# Substitution by substitution: a minibinder for a YCII-related protein

The target is a YCII-related domain-containing protein from Bacteroidota.

Target sequence: MKKFIVIYHSTPEANKEMAAATPKQQAKGMDAWMKWGAKCGAQLVDMGAPLVGGLAVALDGTSKKSRKNVSGYSILQADSMDKAKKLLKGHPHLKANAGCTLEINEVMPMPTM

Starting binder: SEEERRRRRSLEALILLLREKGDHDKADEVEEFIRTGPLTLEEVVRLLRRIARENARYRALRPGFFYSYAFARQ

This is the structural model for those sequences.
């Protein structure tokens, strides 16, 4: 099986709206993520985590707030990119807010020496 | 602490979810968990694992809880 990293993005505007979520809205979000996790089953290798505080780091070691809006990740396994993409159809992050997007990359196995 | 208050709020959202699904015994268990503390991250994870073990519909409860919890912090 191949491994895939799913990278979540959310704009500052989306984050502010979601931070104002009522308890009912938070419960609905919780349910949607649970359903997605159940759909993936064993193919969800690492549920991942929310990511915060992104920095763009320069060659000289200075940094500034990243503009890439990275807000989380998950790791999937699947036989192909096409099969991994089927797991992402209707993903809870995409449904949460118009400013919420995701992308997926295959993790290339590292050669051994 | 602020982290404990945030965990409490997210556990309250979990209670609403469990009651919506009709799992009132588990909702009562979460209410008791909140009252008796401690609300450390470790104890919350232990609770979520137990609920998921007892009913397959909650198998993916941890990702649902923690993504919802993170947005409540922002």
């Amino acid at each position: 099986m191949k491994k895939f990293i799913v990278i979540y993005h959310s704009t500052p505007e989306a984050n502010k709206e979601m931070a104002a979520a009522t308890p009912k809205q938070q419960a609905k979000g919780m349910d949607a993520w649970m359903k997605w996790g159940a759909k993936c089953g064993a193919q969800l290798v690492d549920m991942g985590a929310p990511l915060v505080g992104g920095l763009a780091v320069a060659l000289d070691g200075t940094s500034k707030k990243s503009r890439k809006n990275v807000s989380g990740y998950s790791i999937l396994q699947a036989d192909s990119m096409d099969k991994a993409k089927k797991l992402l159809k209707g993903h809870p992050h995409l449904k949460a807010n118009a400013g919420c997007t995701l992308e997926i990359n295959e993790v290339m196995p590292m050669p051994t020496m | 602490s602020e982290e404990e208050r945030r965990r409490r709020r997210s556990l309250e959202a979990l209670i609403l979810l469990l009651r919506e699904k009709g799992d009132h015994d588990k909702a009562d268990e979460v209410e008791e968990f909140i009252r008796t503390g401690p609300l450390t991250l470790e104890e919350v994870v232990r609770l979520l694992r137990r609920i998921a073990r007892e009913n397959a519909r909650y198998r993916a409860l941890r990702p649902g809880f923690f993504y919802s919890y993170a947005f409540a912090r922002q």

Every structure and outcome here comes from computational prediction of the interface, not from measurement.

## 1. L16I

Binder residue L16, in helix 1, rests against the target's P23 and K24. What does L16I do to target engagement?

Probably very little. Isoleucine keeps both contacts and also reaches the target's A27, so the two similar side chains seem interchangeable here. The starting design remains the parent, the best design so far and the basis of the next variant.

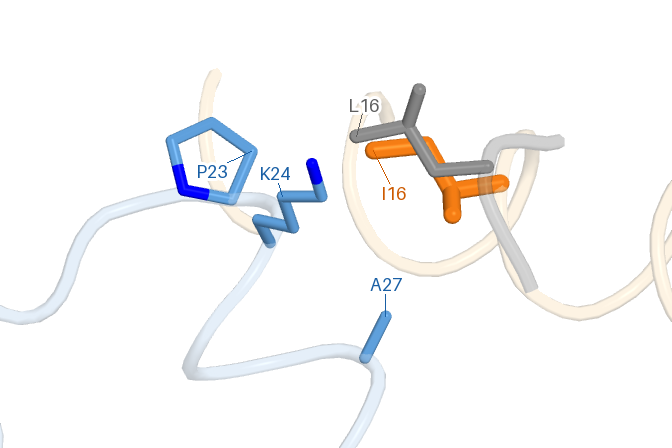
L16I beside target P23, K24 and A27, with the old side chain in gray, the new one in orange and target residues in blue. Only one of the repeated predictions is pictured each time, with dashes for its possible hydrogen bonds; only those that persist from model to model count as bonds in the text.

## 2. L14R

L14, also in helix 1, only grazes the target's M30. Does L14R make a better binder?

No, the prediction is for a far worse one, and the variant is dropped. It has no reliable pose to inspect, though a charge replacing leucine may disturb the binder's own packing.

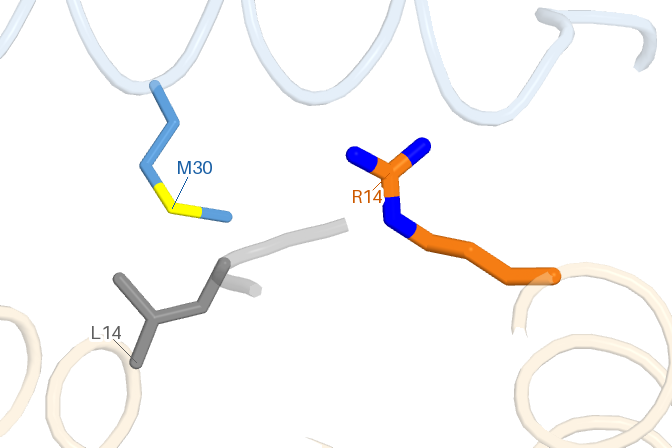
L14R laid onto the parent's pose, near target M30.

## 3. L17M

In helix 1, L17 lies against the target's D31 and M34. Imagine changing the parent only by L17M: how would affinity compare?

Predicted affinity is lower, so leucine stays. Methionine touches the same residues, but the pose shifts and the binder's S10 loses its hydrogen bond to target Q26. The longer, more flexible chain may seat the helix less well.

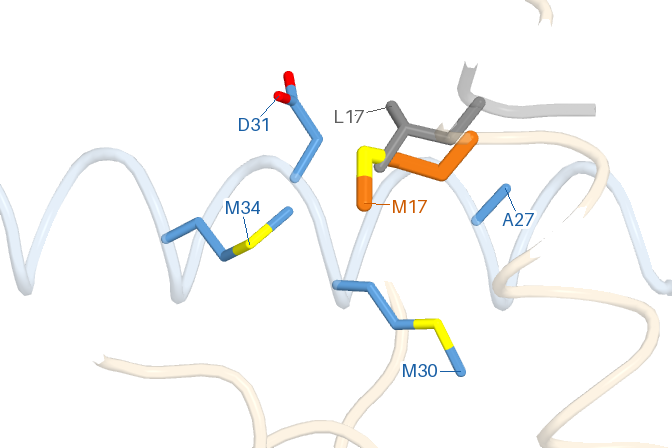
L17M with target A27, M30, D31 and M34.

## 4. G64I

G64, in binder helix 4, makes scant contact with the target's M30 and W33. Would a colleague be right to expect poorer binding from G64I?

No, predicted binding is far stronger, and this variant becomes the parent. Isoleucine nestles among the target's M30, W33, M34 and M47. Glycine has no side chain to offer this hydrophobic patch, so the gain probably comes from filling the gap and burying nonpolar surface.

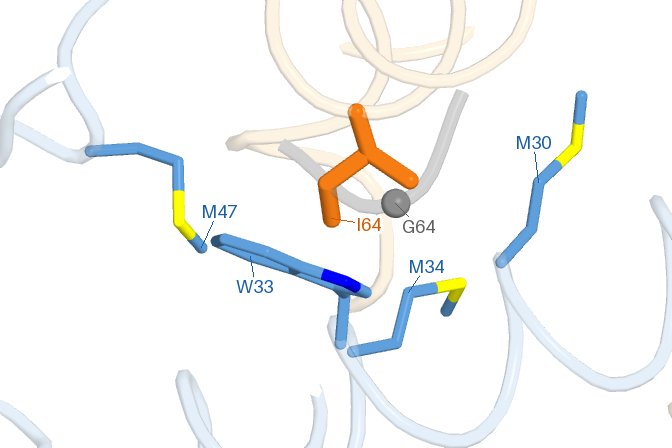
G64I with target M30, W33, M34 and M47.

## 5. L17K+R59D

The binder's L17 now touches target M30, D31 and M34, while R59 in helix 4 hydrogen-bonds to the backbone of target G41. Does L17K+R59D bind more tightly than the parent?

No, far less tightly by prediction, and it is set aside. No trustworthy pose emerges. Lysine would put a charge beside two methionines, and aspartate cannot donate arginine's hydrogen bond, so either could be responsible.

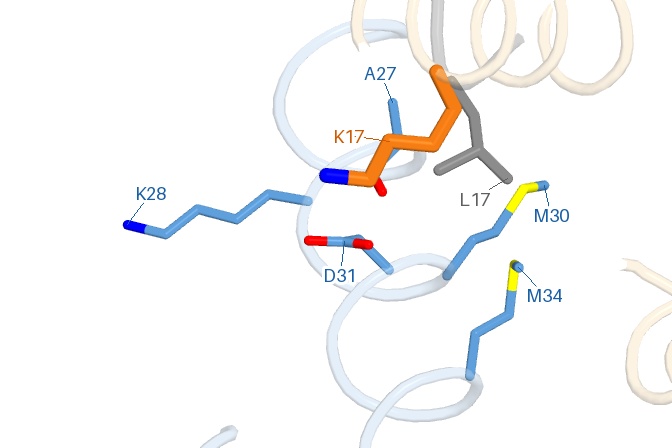
L17K laid onto the parent's pose, with target A27, K28, M30, D31 and M34.

## 6. S10Q+A72L

S10 in helix 1 hydrogen-bonds to the target's Q26, and A72 in helix 4 brushes target A19. How should S10Q+A72L affect engagement?

It probably weakens it, so the parent stands. The glutamine lies against target M30 and the leucine against A19, but Q26 loses its hydrogen bonds from binder positions 10 and 68. The extra packing may not repay that disturbance.

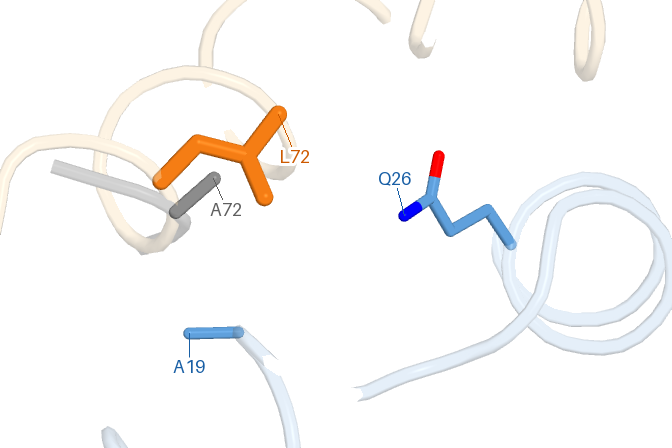
A72L with target A19 and Q26.

## 7. A13Y+A70Y

A13 in helix 1 sits among the target's P23, Q26, A27 and M30, and A70 in helix 4 touches target P50. Is the binder better with A13Y+A70Y?

No, it is predicted to be much worse, and both alanines stay. Y70 still touches P50, but Y13 loses A27 and M30, and neighboring helix 1 contacts break. A tyrosine ring is plausibly too large for position 13, although the pair cannot isolate that effect.

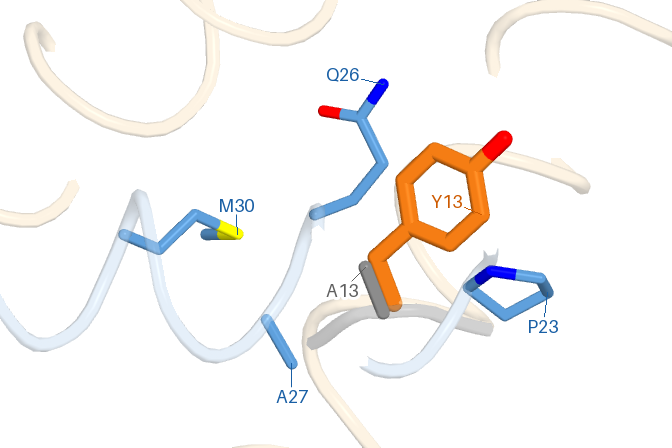
A13Y with target P23, Q26, A27 and M30.

## 8. L14I+K21E

In helix 1, L14 skims the target's M30 and K21 forms a salt bridge with target D31. Picture the parent with L14I+K21E: where would its affinity stand?

Lower, according to the model, so neither substitution is kept. Isoleucine makes fuller contact with M30, but glutamate places a negative charge near D31. Trading attraction for repulsion is the likelier cause.

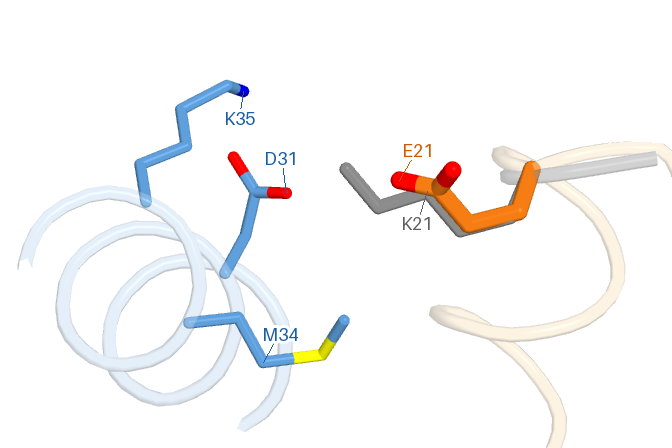
K21E with target D31, M34 and K35.

## 9. S10Y+Y67W

The binder's S10 hydrogen-bonds to target Q26. Y67, in helix 4, contacts target Y8, W33, G48, A49, P50 and G72 and hydrogen-bonds to the backbones of A49 and Y73. Is a colleague's suspicion that S10Y+Y67W binds more poorly justified?

Yes, computed binding is far poorer, and the parent is retained. Y10 meets target M30, but the hydrogen bonds from both positions vanish, and the binder's I64 loses target M34 and M47. The added bulk may lift I64 partly off its patch.

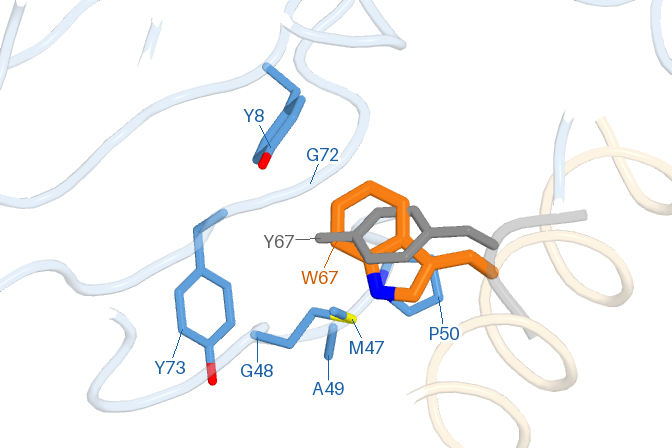
Y67W with target Y8, M47, G48, A49, P50, G72 and Y73.

## 10. A60H+F71M

Along helix 4, A60 touches the target's M47, and F71 its M18 and S71. Does A60H+F71M hold the target more tightly?

Yes, the model favors it, and it becomes the parent. Histidine spans target L44 and M47. Methionine keeps M18, and its backbone hydrogen-bonds to that of target A19. Longer reach at 60 or a more adaptable chain at 71 could explain the gain.

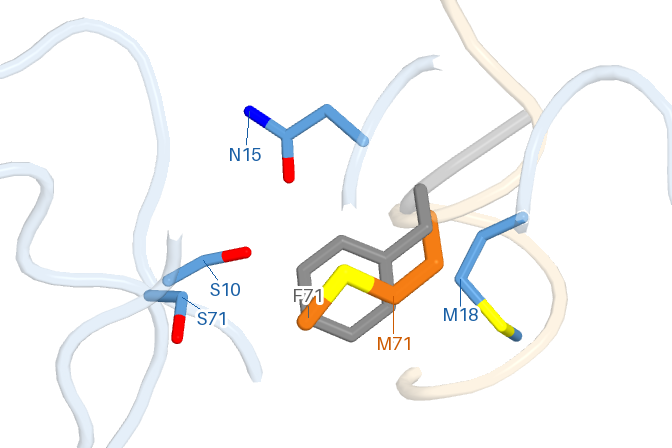
F71M with the target's S10, N15, M18 and S71.

## 11. R9I+A13L

In this parent's helix 1, R9 lightly touches target A19, P23 and Q26, while A13 sits against P23, Q26 and A27. What follows for engagement from R9I+A13L?

Probably much weaker engagement, so the pair is discarded. I9 finds no lasting contact, L13 loses A27, and the binder's E12 and L16 lose target P23 and K24, respectively. Again, bulk at 13 may push the helices apart.

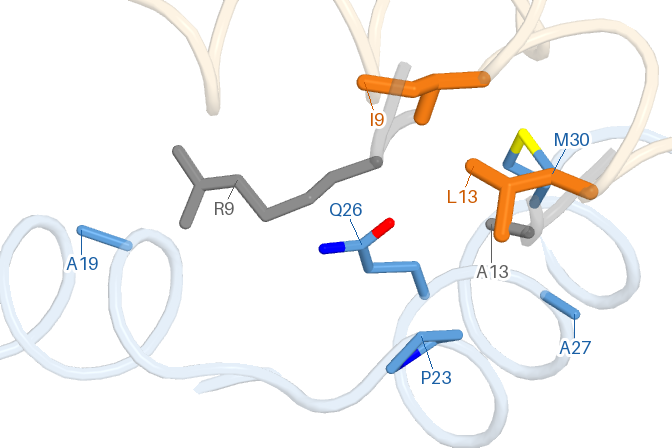
R9I+A13L with target A19, P23, Q26, A27 and M30.

## 12. S10G+Y67G

The binder's S10 now just grazes target Q26 and M30, whereas its Y67 retains broad packing and backbone hydrogen bonds around target A49 and Y73. Does S10G+Y67G improve the binder?

No, it is predicted to be about the same, and the parent stays. The glycines make only glancing contact, G10 with target Q26 and G67 with P50. The contacts do not explain why losing the tyrosine costs so little, but a well-connected residue need not be essential.

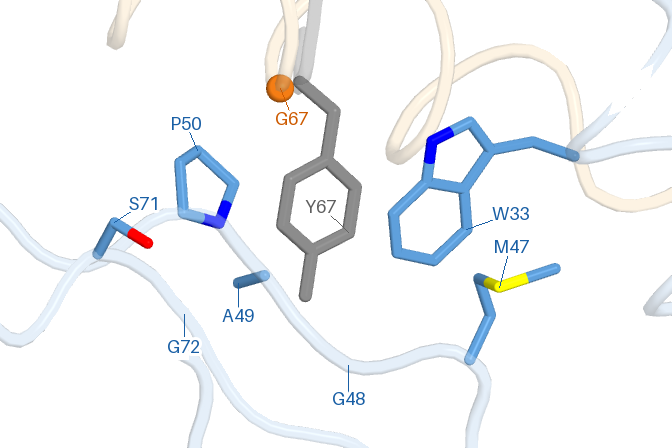
Y67G with target W33, M47, G48, A49, P50, S71 and G72.

## 13. E12R+A72S

E12 in helix 1 leans on the target's P23, and A72 in helix 4 lies at the fringe of target M18, A19 and Q26. Suppose only E12R+A72S changes: how would affinity compare?

Expected affinity is roughly unchanged, and the pair is not adopted. Both new residues keep the old contacts. Proline is uncharged, which may be why a charge reversal beside it is tolerated.

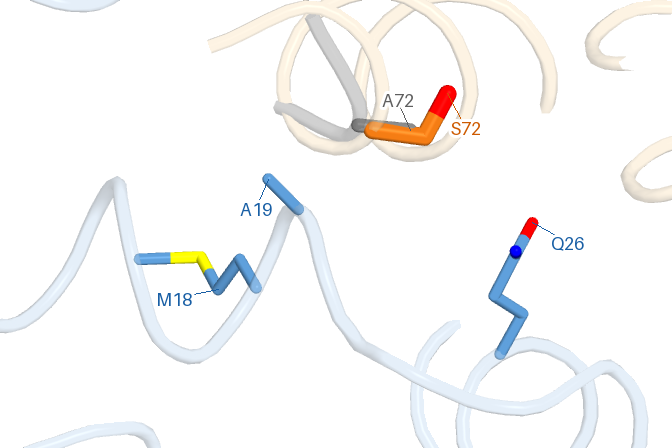
A72S with target M18, A19 and Q26.

## 14. Y58R

Y58, in the loop before helix 4, lies against the target's M34. A colleague thinks Y58R binds more poorly than the parent. Is that so?

Yes, far more poorly in the model, so tyrosine stays. Arginine makes no stable target contact, the pose shifts, and the binder's H60 leaves target L44 and M47. Aromatic rings pair well with methionine, and this one probably helps position helix 4.

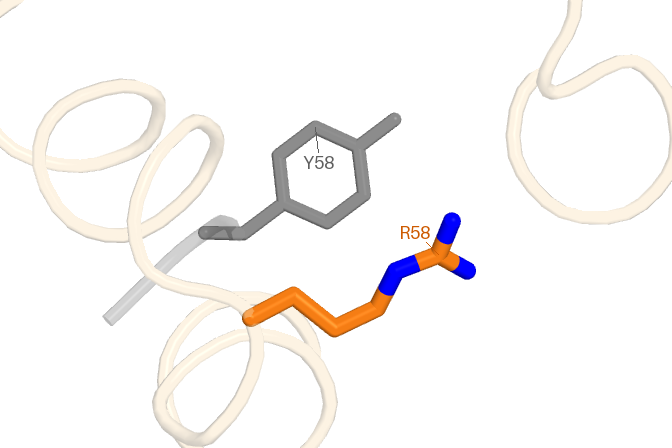
Y58R with the parent laid onto the new pose and no target residue close enough to draw.

## 15. S10L+P63M

S10 in helix 1 is in faint contact with target Q26 and M30, and P63 in helix 4 touches target M47. Is binding tighter with S10L+P63M?

Yes, it is predicted to be tighter, making this the parent. Leucine settles against Q26 and M30, and methionine extends along target M47, G48, A49 and P50. The binder's Y67 gives up A49 and hydrogen-bonds to target S71 and H93. Both substitutions add nonpolar contact, and removing proline may also ease the helix, so neither earns sole credit.

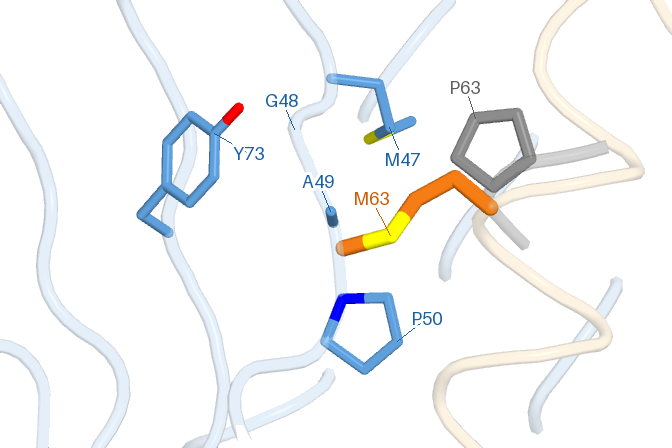
P63M with target M47, G48, A49, P50 and Y73.

## 16. M63Q

The binder's M63 covers the target loop from M47 to P50. What consequence should M63Q have for engagement?

Probably almost none, and methionine is retained. Glutamine holds only M47, so the wider loop contact appears dispensable. The previous gain may therefore owe more to L10 or to replacing proline.

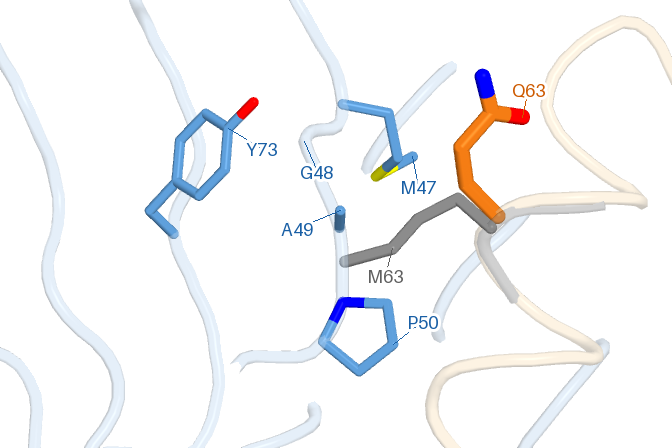
M63Q with target M47, G48, A49, P50 and Y73.

## 17. I64R+Q74W

The binder's I64 occupies the patch of target M30, W33, M34 and M47, and its terminal Q74 touches target N15 and V52. Does I64R+Q74W give a better binder?

No, a far worse one by prediction, and it goes no further. Arginine contacts target G29, M30 and W33 but abandons M34 and M47, while tryptophan keeps only V52. A charge in the hydrophobic patch is the likely problem, though W74 may contribute.

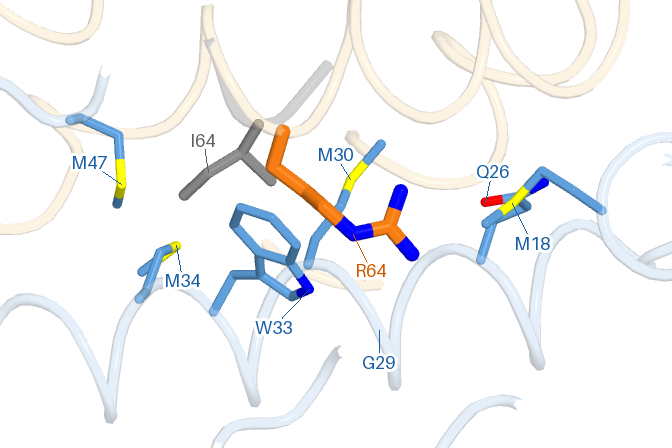
I64R with target M18, Q26, G29, M30, W33, M34 and M47.

## 18. A13V+R57H

The binder's A13 fits against target P23, Q26, A27 and M30, and its loop residue R57 touches target M34. Imagine the A13V+R57H version: how does its affinity compare?

Computed affinity is lower, and the parent holds. Both new residues keep their partners, but the binder's L10 loses Q26 and M30, and its R9 loses a hydrogen bond to the backbone of target A19. Even valine may be too much of a wedge, though histidine's part is unresolved.

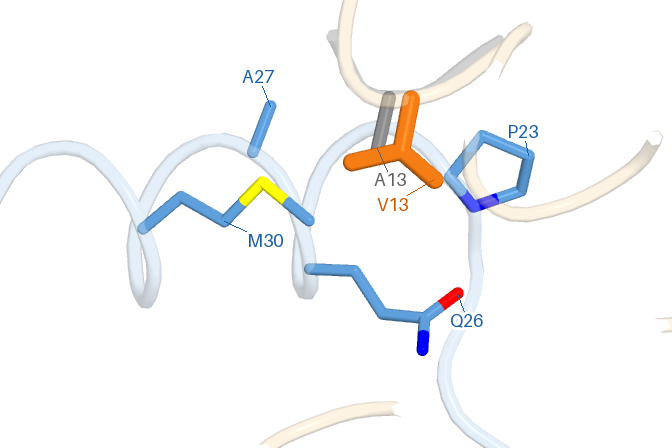
A13V with target P23, Q26, A27 and M30.

## 19. L17I+Y58K

The binder's L17 contacts target M30, D31 and M34, and its Y58 also meets M34. Should we agree with a colleague who expects L17I+Y58K to bind more poorly?

Yes, predicted binding is much poorer, and the variant is dropped. Isoleucine keeps leucine's partners, but lysine has no persistent contact, the pose moves, and the binder's H60 loses target L44. The resemblance to Y58R points toward the missing ring.

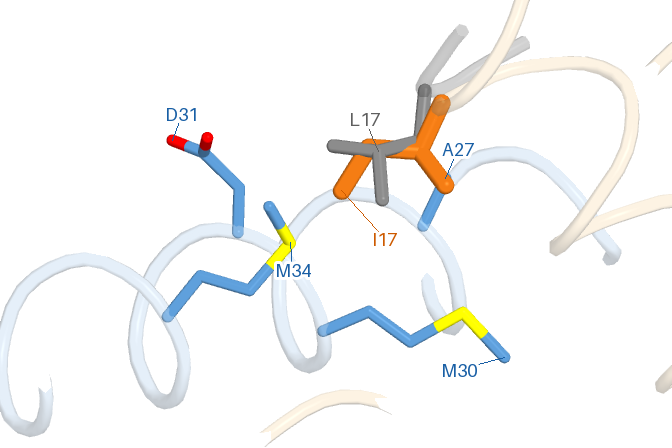
L17I with target A27, M30, D31 and M34.

## What this target wants

The best design is variant 15, which carries S10L+A60H+P63M+G64I+F71M. It is predicted to bind far better than the starting design, with a confidently modelled interface.

Final binder: SEEERRRRRLLEALILLLREKGDHDKADEVEEFIRTGPLTLEEVVRLLRRIARENARYRHLRMIFFYSYAMARQ

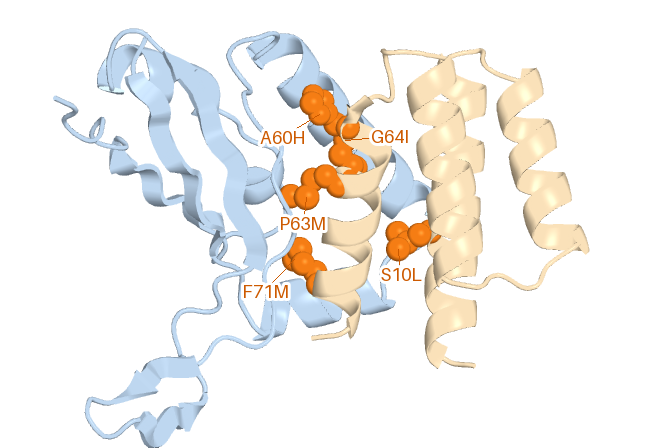
The final complex, with the target in pale blue, the binder in pale orange and side chains that differ from the start as orange spheres.

Above all, the predictions favor covering the target's M30, W33, M34 and M47 with nonpolar side chains. Isoleucine at binder position 64 gives the clearest gain. Single substitutions also support keeping the aromatic Y58 and the branched L17 against target M34, and the nonpolar L14 despite its slight target contact.

Along helix 1, the predictions favor a small alanine at 13, where every variant with a larger residue fares worse, and a positive charge at 21 facing target D31. They also favor L10 with M63 and H60 with M71. All of these preferences rest on paired substitutions, and glutamine serves about as well at 63. Binder positions 12, 16 and 72 tolerate some change, and even Y67 can give way to glycine alongside S10G.

The changes to avoid, by these predictions, are charges at binder positions 14, 17, 58 and 64, an acid beside target D31, and bulk where helix 1 already fits closely against the target.